Q: The target is a 2Fe-2S iron-sulfur cluster binding domain-containing protein from Pseudomonadota.

Target sequence: MARMTVVDRDGKEHAIDAKPGMKLMEILRELDYGVAAICGGLCSCATCHVFIDEAWVARVPKKQSDEQDLLNELPDYQPATSRLSCQVDFTEALDGLKVTIAADT

Starting nanobody, numbered sequentially along its chain: QVQLQESGGGLVQPGGSLRLSCAASGFDFGKYFMYWVRQAPEKGLEWVSTITGKGTVTYYKDSVKGRFTVSRDNAKNTLYLQMNSLKPEDAAQYYCARLSYKYSDELYRGQGTQVTVSS

Structure prediction before any mutation:
Amino acid sequence: MARMTVVDRDGKEHAIDAKPGMKLMEILRELDYGVAAICGGLCSCATCHVFIDEAWVARVPKKQSDEQDLLNELPDYQPATSRLSCQVDFTEALDGLKVTIAADT
Amino acid sequence: QVQLQESGGGLVQPGGSLRLSCAASGFDFGKYFMYWVRQAPEKGLEWVSTITGKGTVTYYKDSVKGRFTVSRDNAKNTLYLQMNSLKPEDAAQYYCARLSYKYSDELYRGQGTQVTVSS
Repeated sequence: MARMTVVDRDGKEHAIDAKPGMKLMEILRELDYGVAAICGGLCSCATCHVFIDEAWVARVPKKQSDEQDLLNELPDYQPATSRLSCQVDFTEALDGLKVTIAADT
Repeated sequence: QVQLQESGGGLVQPGGSLRLSCAASGFDFGKYFMYWVRQAPEKGLEWVSTITGKGTVTYYKDSVKGRFTVSRDNAKNTLYLQMNSLKPEDAAQYYCARLSYKYSDELYRGQGTQVTVSS
């Protein structure tokens, strides 16, 4: 099990335990305050949008072009921190990860 | 506040066509991605289509690609779904939806419009 801090849309921090080896979206969609993920991780809806804490952005895998194209359409896109959580593998290397749930699409 | 009203459903034969409409009010429609989702009896909500706020990019569930076309008219605050070559498996209550930012069950949607496909 690995640790994660999730900041909800009201700014409250939640410490959670999560199993490495799945997409970040799969963890976050199970939380009451998490992401909707309505397309189920197909990079086709942007409802899994999160902000990766700046201390962690260098440690997550690089965005691919499909993810970037969809992110570019979001009004709240932040180039330094925005990710679609269905495109982020939650690995042991991300133990202690901090993410913020995005409020709008 | 946010209001969505679907219309245009009905009974069609296999291979037939329907055009669904969704009237939106209570928010700045052109700033939001919109979605079509559907629900068959005893099933959960199923994502069908996504359209970006400006309408420039669209996405479809694989089983409807080439048959369904989502579009929007931001001047009229209206979302559309053109459904061609309808199959029995497309029968469902169809909802237009917008992401709600407050909770993980995060869709504003209307009452829906029923699509029935039978010979």

A: All structures and binding effects here are predicted by computation, not measured.

Q: What do the nanobody mutations F33→L and Y59→W do?

A: F33, in the CDR1 loop, rests against target A46, L70, E73 and L74; Y59, in CDR2, meets target S44 and L70. Computed binding goes down sharply. No reliable bound structure emerges, so neither mutation can be singled out.

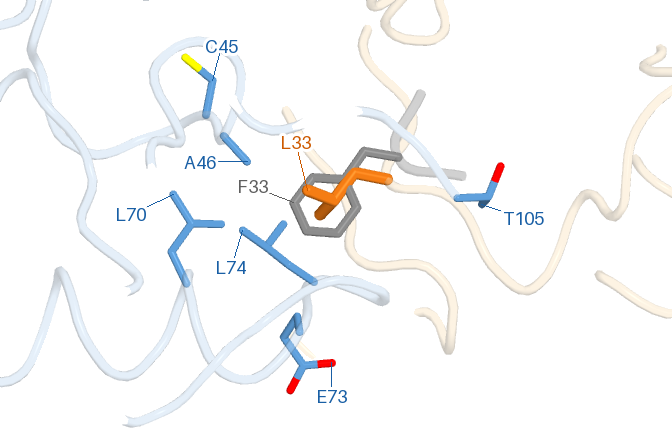
F33→L near target A46, L70, E73 and L74, with the old side chain gray, the new one orange and target residues blue. Each close-up shows one of several predicted models, with close polar atoms joined by dashes; a bond that most other predictions lack is treated as absent in the text.

Q: What about Y32→N with T52→R?

A: Y32 in CDR1 grazes target T105, and T52 in CDR2 lies against target E73. The predicted loss is large, and the nanobody's placement becomes uncertain. Arginine could complement the glutamate's charge, but may be too long for this spot.

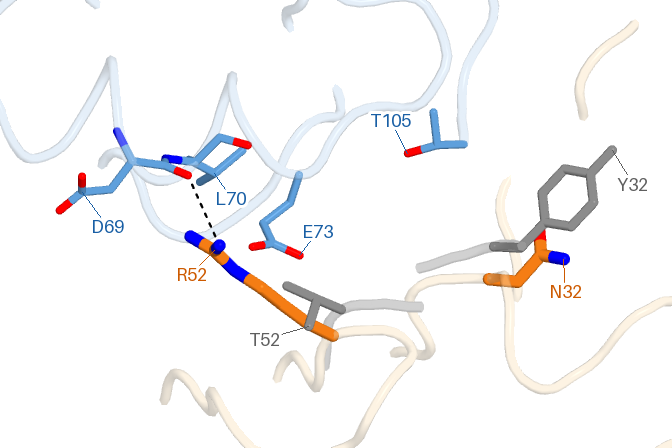
T52→R and Y32→N, with target D69, L70, E73 and T105.

Q: And F33→N with S104→I?

A: F33 covers the patch around target L74. S104, in CDR3, hydrogen-bonds to the backbone of target L31 and D32 and touches target G34. This candidate is predicted to bind far more weakly, with no dependable model of the complex. A small polar amide may be a poor substitute for a nonpolar ring.

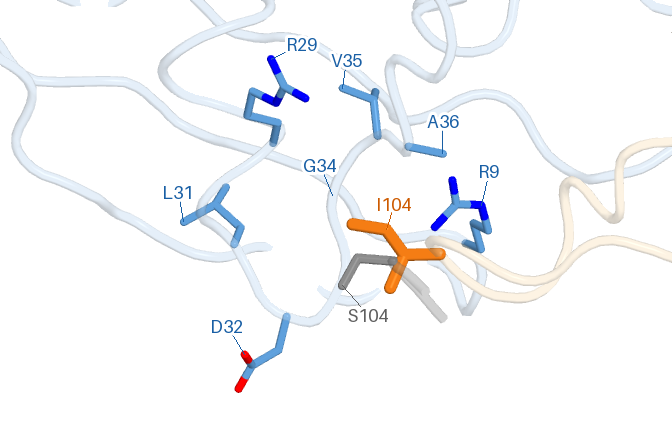
S104→I, with target L31, D32 and G34.

Q: How do Y59→F and Y101→N fare?

A: Y59 contacts target S44 and L70. Y101, in CDR3, leans on target R9 and A103, its backbone hydrogen-bonding to that arginine. The predicted effect is negative. F59 keeps the same neighbors, while N101 only brushes target R9 and D104. That looser contact may outweigh a new backbone bond from S104 to target A36.

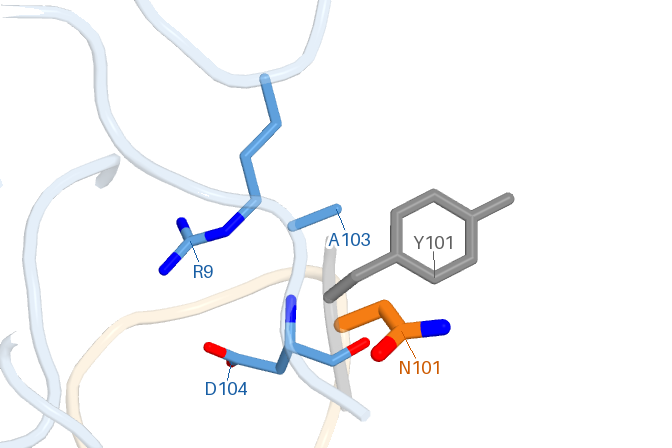
Y101→N, with target R9, A103 and D104.

Q: What happens with F33→L and L99→D?

A: F33 spans target A46, L70, E73 and L74, and L99 in CDR3 sits on target T47. Computed binding goes down. D99 still reaches target T47, but L33 retains only target E73, suggesting that leucine cannot cover the ring's footprint.

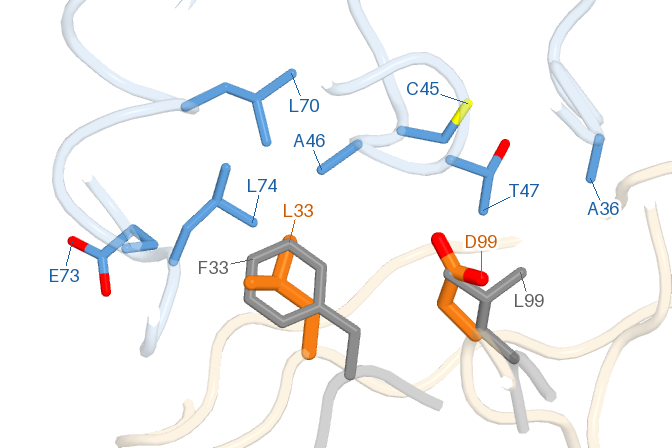
F33→L and L99→D, with target A46, T47, L70, E73 and L74.

Q: What about K31→H with Y101→L?

A: K31 in CDR1 skims target P75 and T105; Y101 engages target R9 and A103. The pair is predicted to be tolerated, with binding about level, and is not kept. H31 meets target P75 and hydrogen-bonds to target D104, while L101 loses the bond to target R9. These changes may cancel.

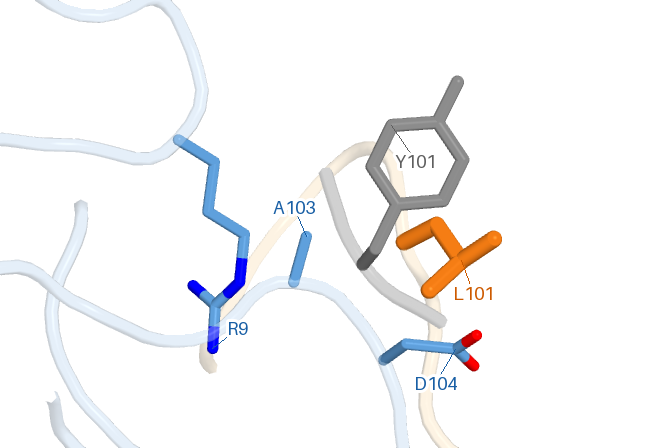
Y101→L, with target R9, A103 and D104.

Q: And L99→H with L107→R?

A: In CDR3, L99 touches target T47 and L107 touches target I38. Computed binding is essentially unchanged, so the start remains the running best. H99 adds contact with target D104 and a hydrogen bond to the backbone of target T105, perhaps compensating for R107, which finds no lasting partner.

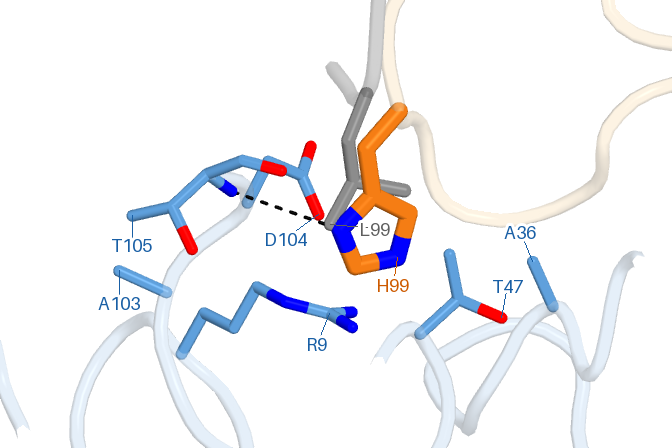
L99→H, with target T47, D104 and T105.

Q: What do K31→S and F33→T do?

A: K31 lies at the fringe by target P75 and T105, whereas F33 presses against target A46, L70, E73 and L74. The pair is predicted to be very damaging. Without a trustworthy bound structure, losing the ring is only the likelier explanation.

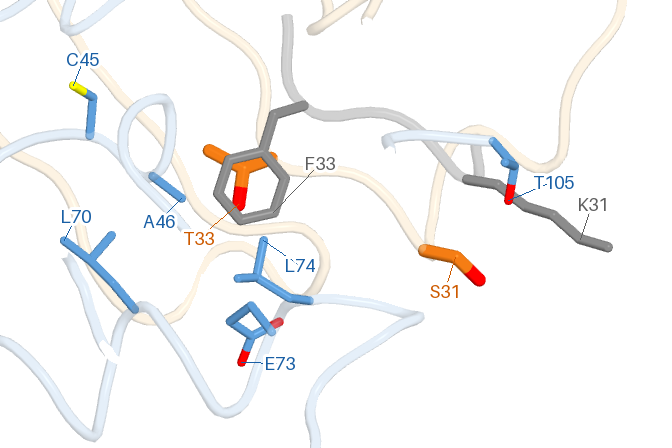
F33→T and K31→S, with target A46, L70, E73, L74 and T105.

Q: How about T56→R with Y59→V?

A: In CDR2, T56 hydrogen-bonds to target E73, and Y59 rests on target S44 and L70. Computed binding goes up, making this the running best. R56 forms a salt bridge with target E73, to which T52 also gains a hydrogen bond; V59 keeps only target S44. Charge pairing plausibly helps, though the mutations' effects cannot be separated.

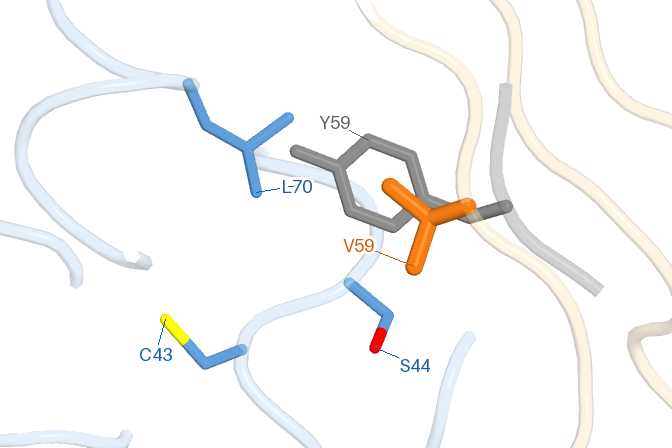
Y59→V, with target C43, S44 and L70.

Q: On that background, what do K31→R and S104→G do?

A: Here K31 grazes target P75, and S104 has no persistent contact. There is a predicted gain, and both mutations carry forward. R31 only brushes target P75 and T105, G104 holds nothing steadily, and Y101 loses hydrogen bonds to target R9 and D104. The contacts do not explain the gain.

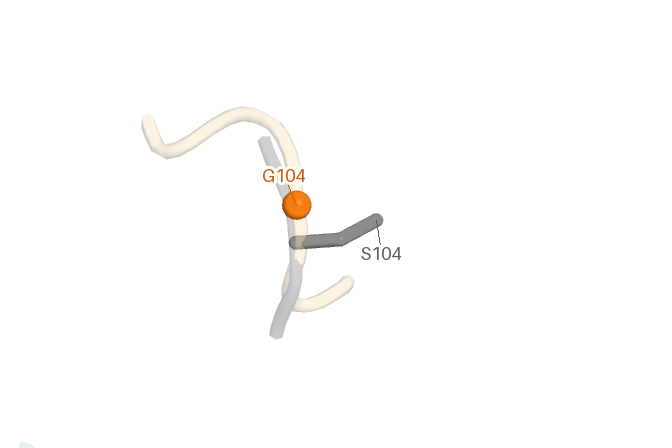
S104→G, with no target residue near enough to show.

Q: What about F33→L with L99→W?

A: F33 now contacts target A46, E73, L74 and T105, sharing a backbone hydrogen bond with the last. L99 meets target T47 and D104. The predicted effect is strongly negative. L33 keeps the bond but packs only against target L74. W99 reaches target A36, I38 and T47, while L107 loses target I38, so the bulky indole may displace its neighbors.

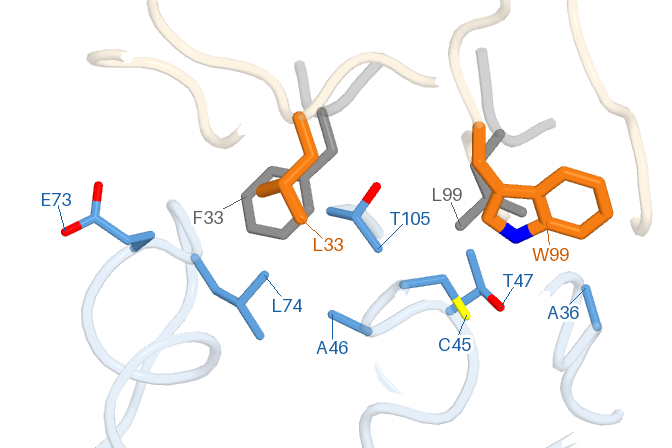
F33→L and L99→W, with target A36, T47, L74 and T105.

Q: And F33→L with Y101→W?

A: F33 has those same partners, and Y101 lies against target R9 and D104. Computed binding goes down steeply. W101 preserves the tyrosine's contacts, but L33 holds only target L74, which points to lost packing at binder position 33.

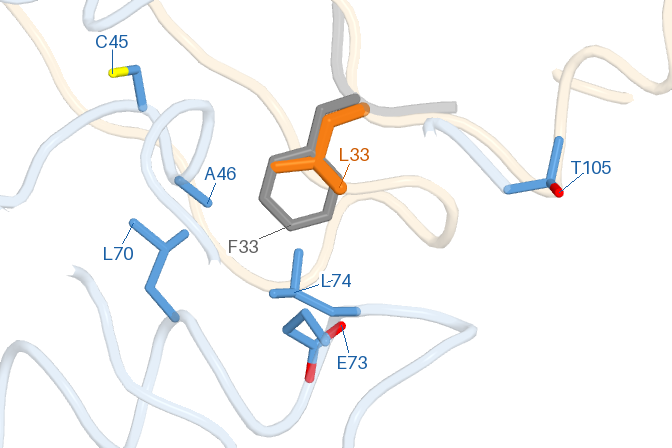
F33→L, with target A46, E73, L74 and T105.

Q: How do Y32→H and Y101→N fare?

A: Y32 rests on target T105, and Y101 on target R9 and D104. This candidate is predicted to bind more tightly and becomes the running best. Both new residues make only glancing contacts, but binder Y35 gains a hydrogen bond to target T105, and binder Y103 settles against target Y33. The loops may fit better overall. Since Y101→N also appears in a predicted loss, its partner mutation or background seems to matter.

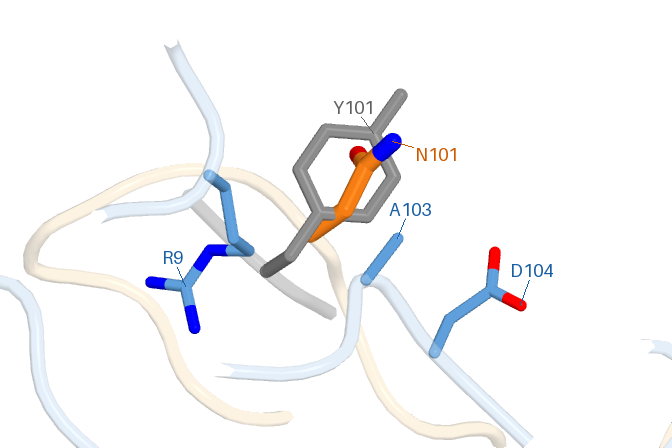
Y101→N, with target R9, A103 and D104.

Q: What happens with R56→K and L99→R?

A: R56 has its salt bridge to target E73; L99 sits against target T47, D104 and T105. A large predicted loss follows. K56 touches the glutamate without the bridge, R99 puts positive charge near target R9, and binder F33 and Y35 lose their bonds to target T105. Both repulsion and lost pairing could contribute.

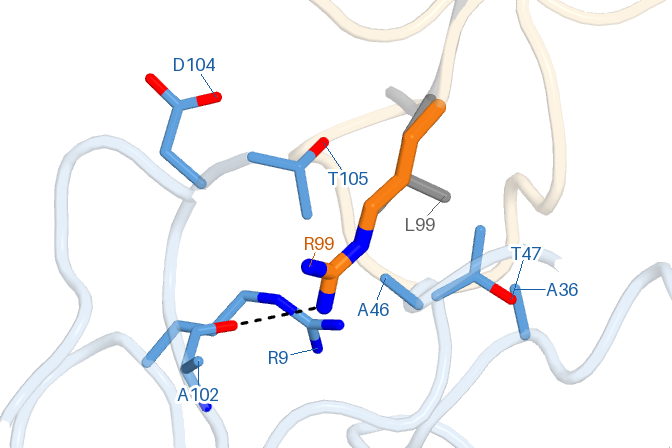
L99→R, with target R9, T47, A102, D104 and T105.

Q: What about Y35→I with G104→A?

A: Y35, in CDR1, nestles against target I38, C45 and T47, hydrogen-bonding to target T105 and the backbone of target C45. G104 skims target D32. The candidate is predicted to bind much more weakly. A104 picks up target A36, but I35 scarcely reaches target I38. Isoleucine lacks tyrosine's length and hydroxyl, which probably explains much of the loss.

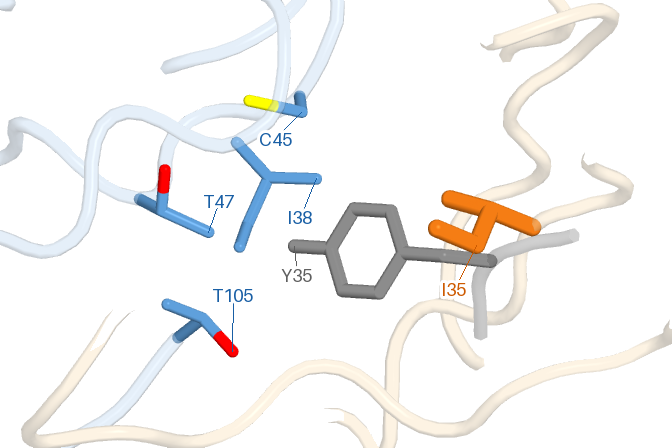
Y35→I, with target I38, C45, T47 and T105.

Q: And Y103→R with D105→G?

A: In CDR3, Y103 lies against target R9 and Y33, hydrogen-bonding to target D10 and the backbone of target R9. D105 has no stable partner. The pair is predicted to be advantageous and is kept. R103 retains only target Y33, and G105 lightly touches target R9, G34 and A36. Meanwhile, N101 packs against target A103 and G104 gains a backbone bond with target D32. Added flexibility and a more positive loop may suit the acidic residues nearby.

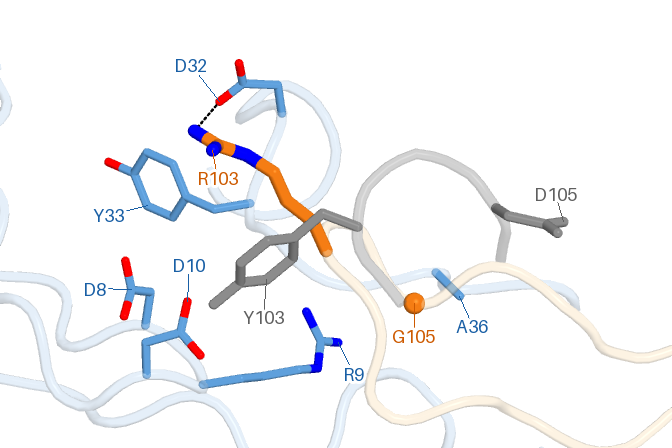
Y103→R and D105→G, with target R9, D10, D32, Y33 and A36.

Q: Which candidate is best overall?

A: The one carrying K31→R, Y32→H, T56→R, Y59→V, Y101→N, Y103→R, S104→G and D105→G, which is predicted to bind far more tightly than the start.

Its sequence: QVQLQESGGGLVQPGGSLRLSCAASGFDFGRHFMYWVRQAPEKGLEWVSTITGKGRVTVYKDSVKGRFTVSRDNAKNTLYLQMNSLKPEDAAQYYCARLSNKRGGELYRGQGTQVTVSS

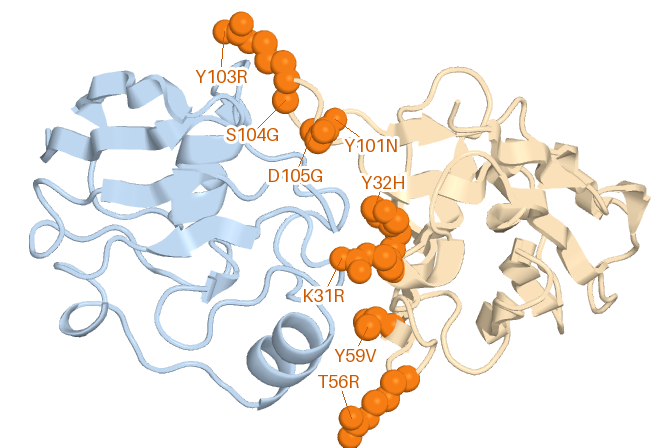
The whole final complex, with the target pale blue, the binder pale orange and side chains that differ from the start as orange spheres.

Q: What does this target want from a binder?

A: The predictions favor an aromatic center: phenylalanine at binder position 33 against target A46, E73, L74 and T105, and tyrosine at 35, supplying packing and hydrogen bonds around target C45. Framework W47 covers target I38, C39 and S44, and binder T50 bonds to the backbone of target S44, though neither position is varied.

Around target E73, they favor compact T52 and V57 with arginine at 56, although its salt bridge is absent from the final model. Valine suffices at 59. In CDR3, leucine at 99 suits target T47, with histidine tolerated alongside L107→R. The best candidate also pairs R98 with target D104, rests L107 on target I38 and R103 on target Y33, and has glycines at 104 and 105.

The predictions disfavor smaller side chains at binder positions 33 and 35, arginine at 52, and aspartate, arginine or tryptophan at 99. Because every candidate changes two residues at once, each single-position preference remains an inference, with the ring at 33 the most consistently supported.